Student: What is the starting design, and how does it sit on its target?

Tutor: It is a 125-residue nanobody against a STAS domain-containing protein from Magnetospirillum. Structures are computed rather than measured, and so is every verdict on whether binding improves, weakens or holds.

Target: MQYKVQNDGNIALVVLEGQLDFSANDTFEKLLDTLKSSKPAKLVFDLSGLTTIDSVGLGLLYIASEDLQGVPVVLRNPQGYVARLLDLTDASKMFQIERM

Starting nanobody: EVQLVESGGGLVQPGGSLRLSCAASGVTFPPLLMGWFRQAPGKGREFVATHPAILGGYRTNYADSVKGRFTISRDNAGNSVYLQMNSLRAEDTAVYYCLFIPEVVDLDEDDFEYWGQGTQVTVSS

Computed backbone of the complex, before any changes:
Amino acid sequence: MQYKVQNDGNIALVVLEGQLDFSANDTFEKLLDTLKSSKPAKLVFDLSGLTTIDSVGLGLLYIASEDLQGVPVVLRNPQGYVARLLDLTDASKMFQIERM
Amino acid sequence: EVQLVESGGGLVQPGGSLRLSCAASGVTFPPLLMGWFRQAPGKGREFVATHPAILGGYRTNYADSVKGRFTISRDNAGNSVYLQMNSLRAEDTAVYYCLFIPEVVDLDEDDFEYWGQGTQVTVSS
């Protein structure tokens, strides 16, 4: 997994690419540490560049929501199947989902 | 290749109960989720319930039409899913299909959803 953080004022935009799965765990932890330090008012994950997802990867998104304590988390541009998985897991109760 | 076998369907009177079972075999990875859909005659396939493999924020999810009457569960090994159907009504008559989604999903492939052959549930006096 690769990521790029783009700050737009108090909004952290994180563009994710590649495999959001078990292999991403260490990289994602480092990402969360960076986000906690910057204390954004809103966090956006752009999912359009993902090629693979598993249960660990989906769980990492939930951990981000818990760790950032009340920071709104937006999932942007899920591909068709990622969007279906989010529906089947009832993720809209935890995240705002945007298609652009 | 994952194979799904549903069982437990049948004919039941309104107000009765049935328990559906779905067993997955040929499983290389545990499921990300398992669930149930149904299809009544002349209609499209309708969501009933899902049970995720992962705890920690994931929840069972139910269609509004079955909440309070149906309960989805999984065994401890995670390769079987069950649907307890109580207080059955005529509108519950359908073929019930088991859904299996593997823990690892390749977003470039079409075979990420595995479906069983279905089991008939008929609710009639």
């Amino acid at each position: 997994m690769q990521y790029k953080v783009q700050n737009d004022g108090n909004i952290a935009l994180v563009v994710l690419e590649g495999q959001l799965d078990f292999s991403a765990n260490d990289t994602f932890e480092k990402l969360l540490d960076t986000l906690k330090s910057s204390k954004p008012a809103k966090l956006v994950f752009d999912l359009s560049g993902l090629t693979t997802i598993d249960s660990v990867g989906l769980g990492l998104l939930y951990i981000a929501s818990e760790d950032l304590q009340g920071v709104p988390v937006v999932l942007r541009n899920p591909q068709g199947y990622v969007a279906r998985l989010l529906d089947l897991t009832d993720a809209s109760k935890m995240f705002q989902i945007e298609r652009m | 290749e994952v194979q799904l076998v549903e069982s437990g369907g049948g004919l039941v009177q309104p107000g009765g109960s049935l328990r559906l079972s779905c067993a997955a075999s040929g499983v290389t990875f545990p499921p990300l989720l398992m669930g149930w859909f149904r299809q009544a005659p002349g209609k499209g396939r309708e969501f009933v319930a899902t049970h995720p493999a992962i705890l920690g924020g994931y929840r069972t999810n139910y269609a509004d039409s079955v909440k309070g009457r149906f309960t989805i569960s999984r065994d401890n090994a995670g390769n079987s899913v069950y649907l307890q159907m109580n207080s059955l009504r005529a509108e519950d008559t359908a073929v019930y299909y088991c859904l299996f989604i593997p823990e690892v999903v390749d977003l470039d492939e079409d075979d990420f959803e595995y479906w069983g052959q279905g089991t008939q549930v008929t609710v009639s006096s």

Numbering runs sequentially along each chain, not by an antibody scheme. The nanobody's CDR3 lies along the target's Leu50 to Ser55 and against Tyr81 and Arg84. CDR1, CDR2 and part of the framework cover a largely helical surface that includes the target's Ser55, Tyr62, Leu85 and Leu88.

Student: In CDR3, Leu107 rests against the target's Leu50, Thr51, Thr52, Tyr81 and Val82, with a backbone hydrogen bond to Thr51. What does p.Leu107Asn do?

Tutor: It gives a predicted loss, and the variant has no reliable pose. A polar amide is probably a poor replacement for leucine in this fairly greasy spot.

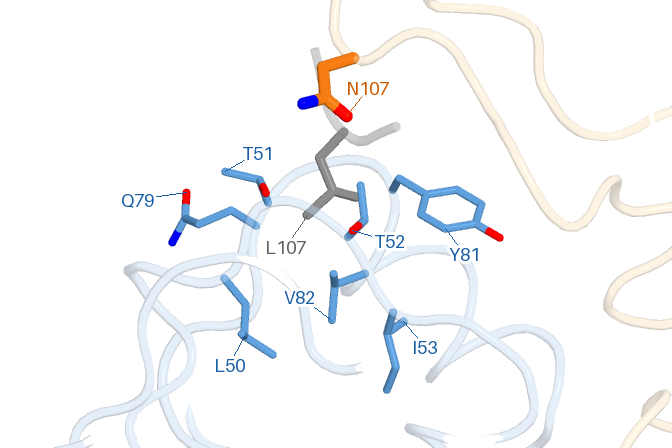
The p.Leu107Asn site near target Leu50, Thr52, Tyr81 and Val82, with the old side chain gray, the new one orange and target residues blue. These views use one predicted model apiece and draw its polar contacts as dashes; the text goes by what most predictions agree on, which may be fewer bonds.

Student: Leu33 in CDR1 only grazes the target's Leu88 and Thr89. How does p.Leu33Thr fare?

Tutor: A loss is predicted here too, with no dependable placement on the target. Threonine may be too small and polar to fill the space beside Leu88.

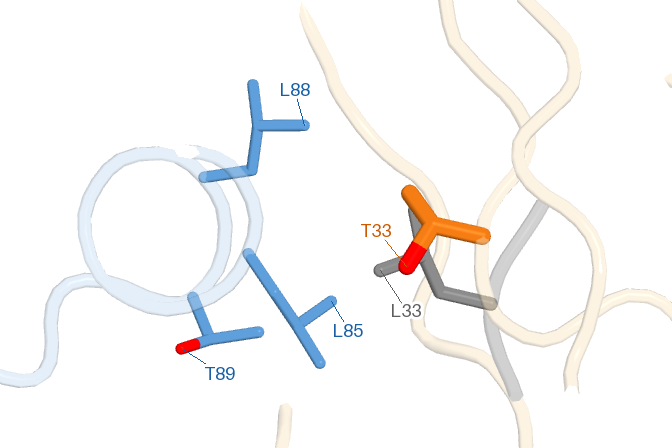
The p.Leu33Thr site with target Leu85, Leu88 and Thr89.

Student: Glu103 in CDR3 packs and hydrogen-bonds with the target's Ser55, but sits near the like charge of Asp54. What about p.Glu103Tyr?

Tutor: The prediction is a loss, and the pose becomes uncertain. Glutamate's bond to Ser55 may be worth more than relief from the repulsion.

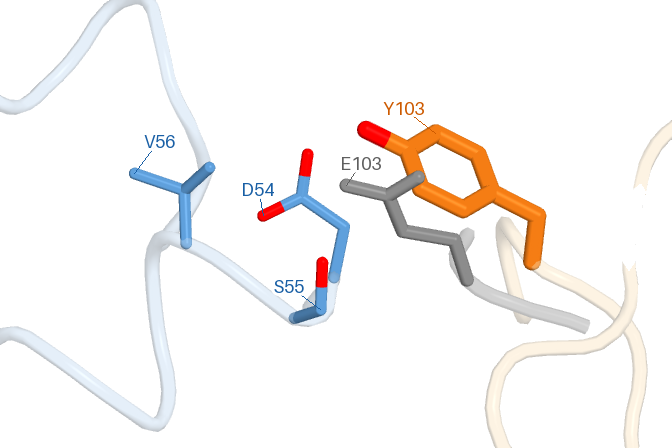
The p.Glu103Tyr site with target Asp54, Ser55 and Val56.

Student: Phe112 in CDR3 leans on the target's Tyr81. What happens with p.Phe112Tyr?

Tutor: Predicted binding is essentially unchanged, so phenylalanine stays. Tyrosine leans on the same residue, suggesting that the ring does the work and the hydroxyl adds little.

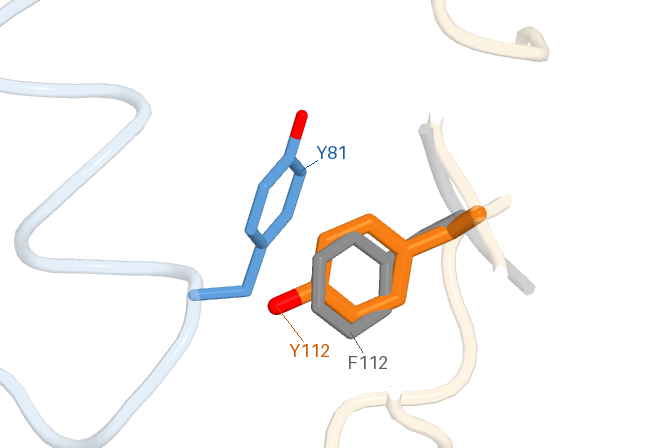
The p.Phe112Tyr site with target Tyr81.

Student: Ile54 in CDR2 touches the target's Ser55. And p.Ile54Gln?

Tutor: That is a predicted loss, without a trustworthy pose. A compact nonpolar side chain seems to suit the site better than a flexible amide.

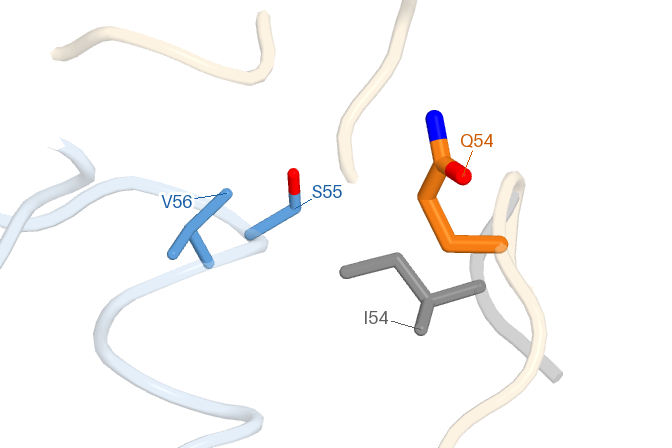
The p.Ile54Gln variant laid onto the earlier design's pose, with target Ser55 and Val56.

Student: Back at Leu33, with its faint contact to the target's Leu88 and Thr89, what does p.Leu33Ile do?

Tutor: It brings a predicted gain and becomes the current lead. Isoleucine packs against Leu88, and CDR2 resettles. The binder's Pro52 meets target Thr89, its Leu55 forms a backbone hydrogen bond with Ser55, and its Ile54 trades Ser55 for Tyr62, while its Tyr58 stops packing on Leu58 and Tyr62. Threonine is also branched close to the backbone, so the benefit probably needs both that shape and nonpolar bulk.

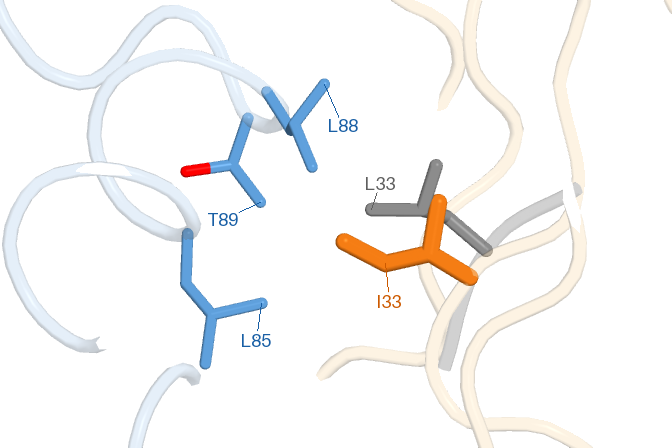
The p.Leu33Ile site with target Leu85, Leu88 and Thr89.

Student: Glu103 now hydrogen-bonds to both the side chain and backbone of the target's Ser55, still close to Asp54. How about p.Glu103Ile?

Tutor: Against the current lead it is a predicted loss, with no convincing pose. Both isoleucine and tyrosine remove the carboxylate, which suggests that its bonding to Ser55 helps hold the loop.

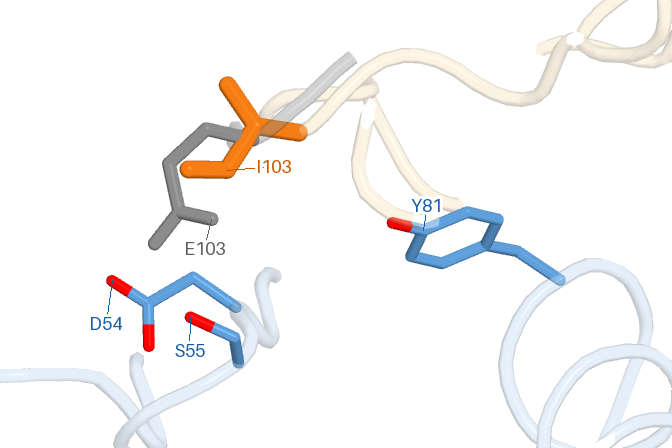
The p.Glu103Ile site with target Asp54, Ser55 and Tyr81.

Student: The binder's Ile54 now lies on the target's Leu58 and Tyr62. What comes of p.Ile54His?

Tutor: A predicted loss. Histidine keeps no stable contact, and the binder also gives up Pro52's packing on Thr89 and Leu55's backbone bond to Ser55. The polar ring probably fits this nonpolar surface poorly and unsettles its neighbours.

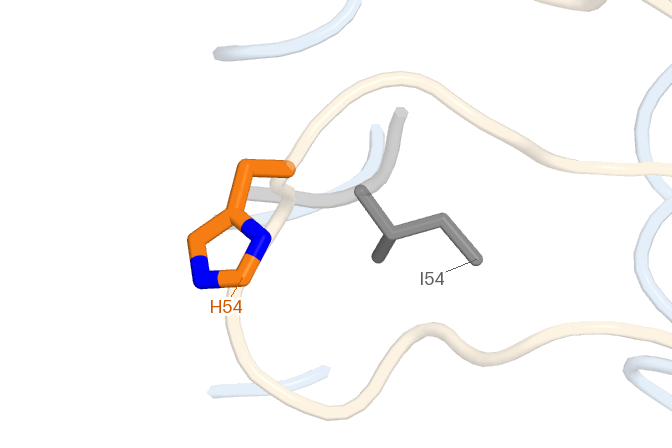
The p.Ile54His site, with the old binder laid onto the new pose and no target residue close enough to be drawn.

Student: Pro52 in CDR2 contacts the target's Thr89. What does p.Pro52Leu change?

Tutor: The result is a predicted gain, so this variant takes over as the current lead, keeping Ile33. Leucine holds on to Thr89 and also reaches the target's Leu58. The binder's Ile33 picks up Thr89, and its Ile54 regains Ser55. The longer side chain plausibly fills space that proline leaves open.

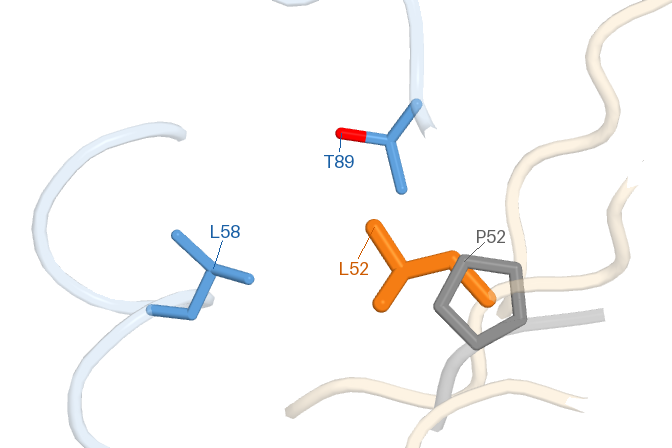
The p.Pro52Leu site with target Leu58 and Thr89.

Student: Val104 in CDR3 just brushes the target's Ile53 and Asp54. Does p.Val104Ile matter?

Tutor: There is no appreciable predicted change, and valine is retained. Isoleucine makes the same glancing contact, although the binder's Leu107 gains packing on target Tyr81. The extra carbon seems to find little to rest on.

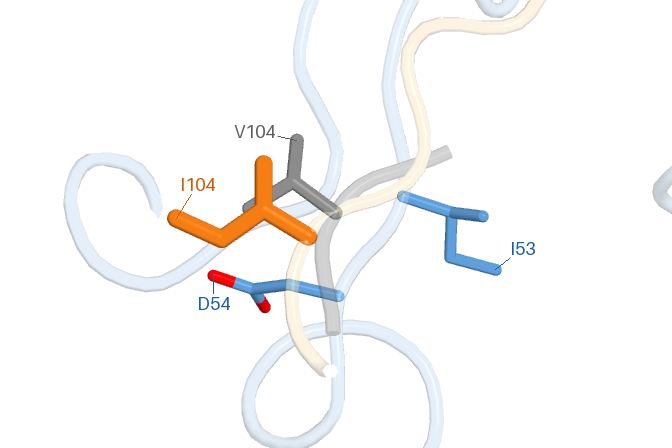
The p.Val104Ile site with target Ile53 and Asp54.

Student: Besides its backbone bond to the target's Ser55, Leu55 in CDR2 packs against Val56, Leu60 and Ile63. What about p.Leu55Asn?

Tutor: That comes out as a predicted loss. Asparagine keeps only the Val56 contact, and the backbone bond goes. It is probably too polar to settle against Leu60 and Ile63.

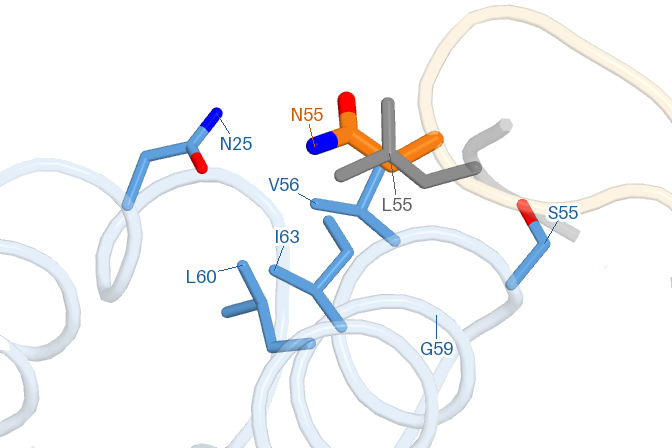
The p.Leu55Asn site with target Ser55, Val56, Leu60 and Ile63.

Student: The binder's Ile54 now spans the target's Ser55, Leu58, Gly59 and Tyr62. How does p.Ile54Tyr do?

Tutor: It leads to a predicted loss. Tyrosine touches only Ser55 and Gly59. Some contacts appear elsewhere, including a bond from the binder's Pro102 to target Tyr81, but its Leu55 loses Ile63 and the Ser55 backbone bond, and its Val105 loses the backbone bond to Ile53. Taken with glutamine and histidine, this suggests the site prefers compact, aliphatic packing.

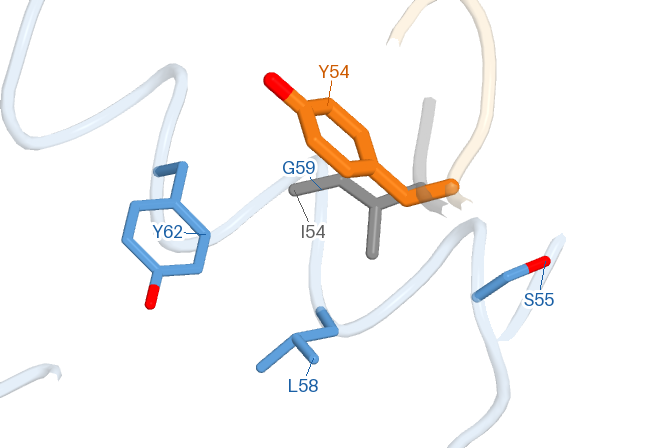
The p.Ile54Tyr site with target Ser55, Leu58, Gly59 and Tyr62.

Student: Thr50 in CDR2 packs against the target's Leu88 and hydrogen-bonds to its backbone. What is the effect of p.Thr50Ile?

Tutor: A loss is predicted. Isoleucine only skims Leu88 and Thr89, and the binder's Ile33 leaves Thr89. New packing elsewhere, on the target's Tyr81, Arg84 and Leu85, apparently cannot make up for the missing hydroxyl and its bond.

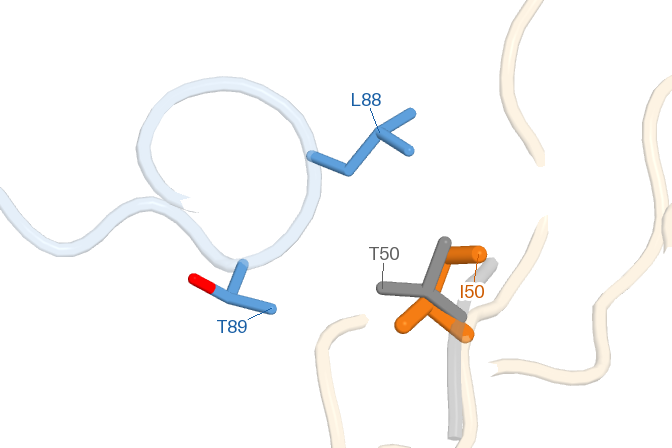
The p.Thr50Ile site with target Leu88 and Thr89.

Student: Val105 in CDR3 makes a backbone hydrogen bond with the target's Ile53. What follows from p.Val105Tyr?

Tutor: A large predicted gain, which makes this the current lead, with Ile33 and Leu52 carried along. In place of the backbone bond, tyrosine packs on the target's Asp54 and hydrogen-bonds to it, and the binder's Glu103 no longer crowds that charge. Further away, the binder's Ile33 reaches Leu85, its Leu52 reaches Tyr62, and its Arg59 forms a salt bridge with Asp90. Giving Asp54 a suitable partner likely helps, though the wider resettling may contribute.

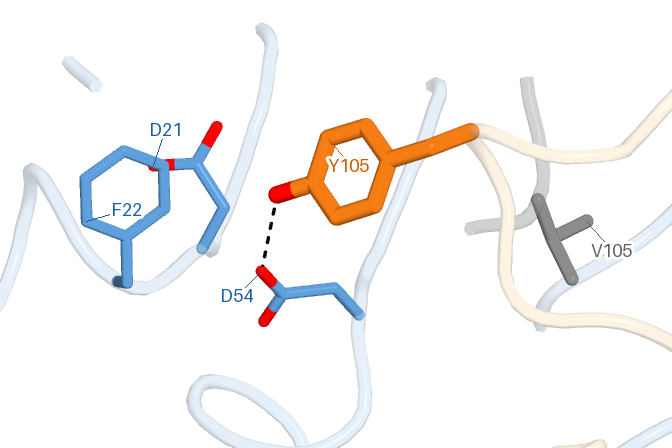
The p.Val105Tyr site, with the old binder laid onto the new pose and target Asp21, Phe22 and Asp54 drawn.

Student: Thr50 still packs and bonds with the target's Leu88. What about p.Thr50Met?

Tutor: This time the predicted loss is large. Methionine lies on Thr89 instead, while the binder's Ile54 loses Ser55 and its Leu55 loses Leu60 and Ile63. Like isoleucine, it lacks the hydroxyl, and its length may also push CDR2 out of place.

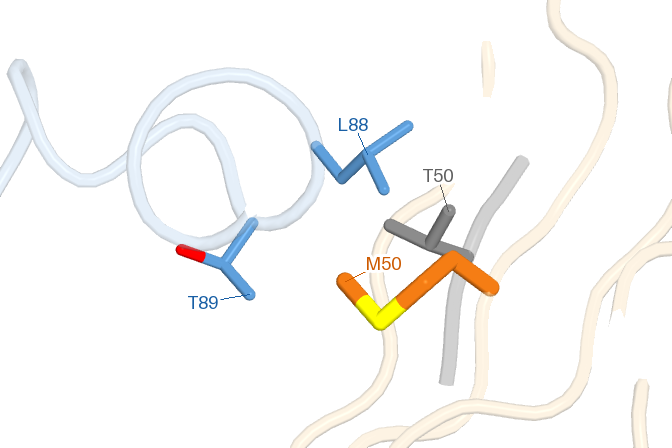
The p.Thr50Met site with target Leu88 and Thr89.

Student: The binder's Leu55 still has its backbone bond to target Ser55 and its packing on Val56, Leu60 and Ile63. And p.Leu55Arg?

Tutor: It produces a predicted loss. Arginine keeps the bond and Val56 but, like asparagine, misses Leu60 and Ile63, so that nonpolar contact is probably what counts. The binder's Leu32 gains target Leu58, but its Leu52 and Ile54 leave it, and Leu52 also leaves Tyr62.

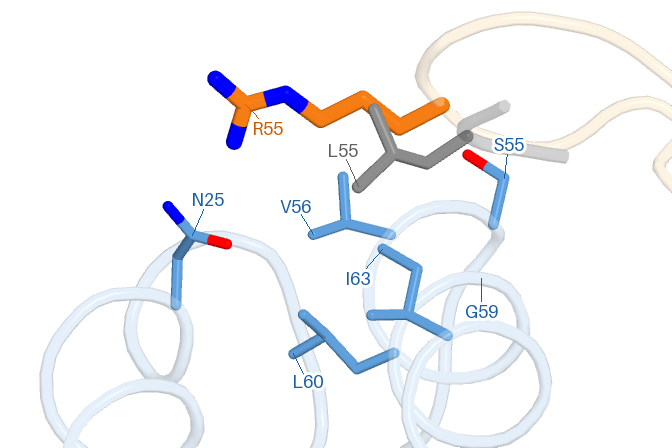
The p.Leu55Arg site with target Ser55, Val56, Leu60 and Ile63.

Student: Glu113 in CDR3 packs against the target's Arg84 and forms a salt bridge with it. What does p.Glu113Ala do?

Tutor: The prediction is a large loss. Alanine merely grazes target Leu88. The binder's Ile33 and Thr50 lose their packing and bond to Leu88, respectively, and its Arg59 loses the Asp90 bridge. A new bridge from its Asp64 to target Lys93 does not compensate, so the Arg84 pairing probably anchors the whole pose.

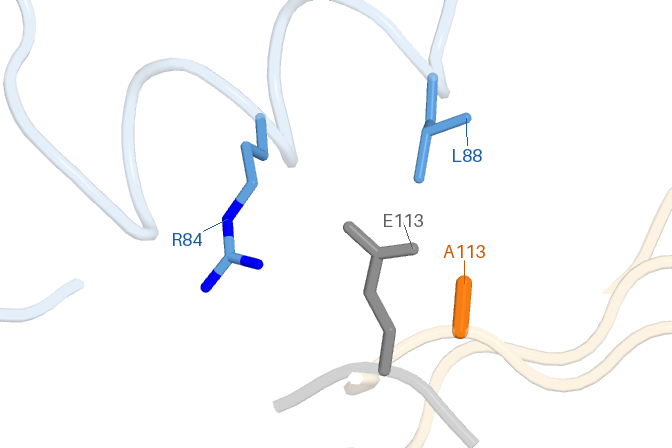
The p.Glu113Ala site with target Arg84 and Leu88.

Student: Phe112 now covers the target's Gly80, Tyr81 and Arg84. How does p.Phe112Pro fare?

Tutor: It registers a predicted loss. Proline touches only Tyr81. Despite new contacts with the target's Gly59, Tyr62 and Asp90, the binder loses Ile33's packing and Thr50's bond at Leu88, and Leu52's contact with Leu58. Since tyrosine is tolerated, the missing aromatic ring is a likely cause, though proline may also distort the loop.

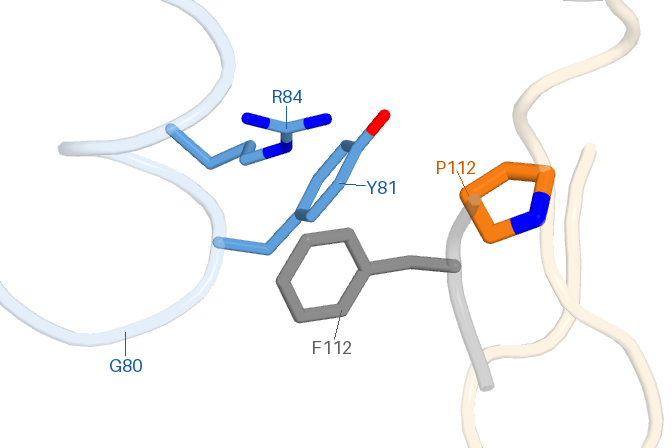
The p.Phe112Pro site with target Gly80, Tyr81 and Arg84.

Student: Which design is best overall?

Tutor: The one combining p.Leu33Ile, p.Pro52Leu and p.Val105Tyr. It shows a large predicted gain over the start, with a confidently modelled interface.

Final nanobody: EVQLVESGGGLVQPGGSLRLSCAASGVTFPPLIMGWFRQAPGKGREFVATHLAILGGYRTNYADSVKGRFTISRDNAGNSVYLQMNSLRAEDTAVYYCLFIPEVYDLDEDDFEYWGQGTQVTVSS

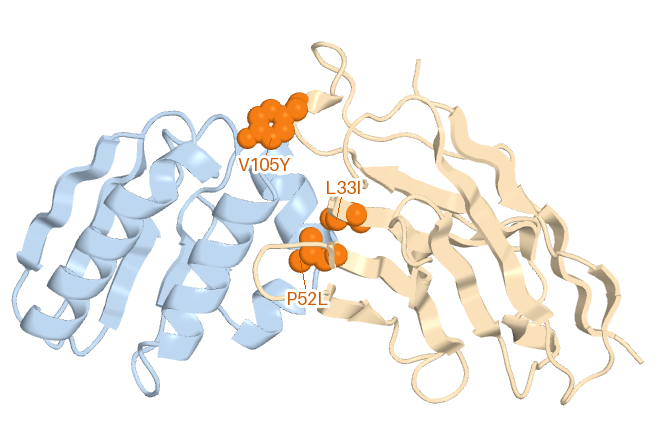
The whole final complex, with the target pale blue, the binder pale orange and side chains that differ from the start as orange spheres.

Student: So what does this target want from a binder?

Tutor: The predictions favor aliphatic side chains on its helices: binder Ile33 against Leu85, Leu88 and Thr89, binder Leu52 and Ile54 against Leu58 and Tyr62, and binder Leu55 against Val56, Leu60 and Ile63. Around the target's Tyr81, they favor leucine at binder position 107 and an aromatic ring at 112.

They also favor well-placed polar partners: the binder's Thr50 for the backbone of Leu88, its Glu103 for Ser55, its Tyr105 for Asp54 and its Glu113 for Arg84. They argue against putting polar or charged groups at the aliphatic positions, a ring at 54 or proline at 112, and most strongly against replacing Thr50 with a long nonpolar side chain or removing the charge at 113.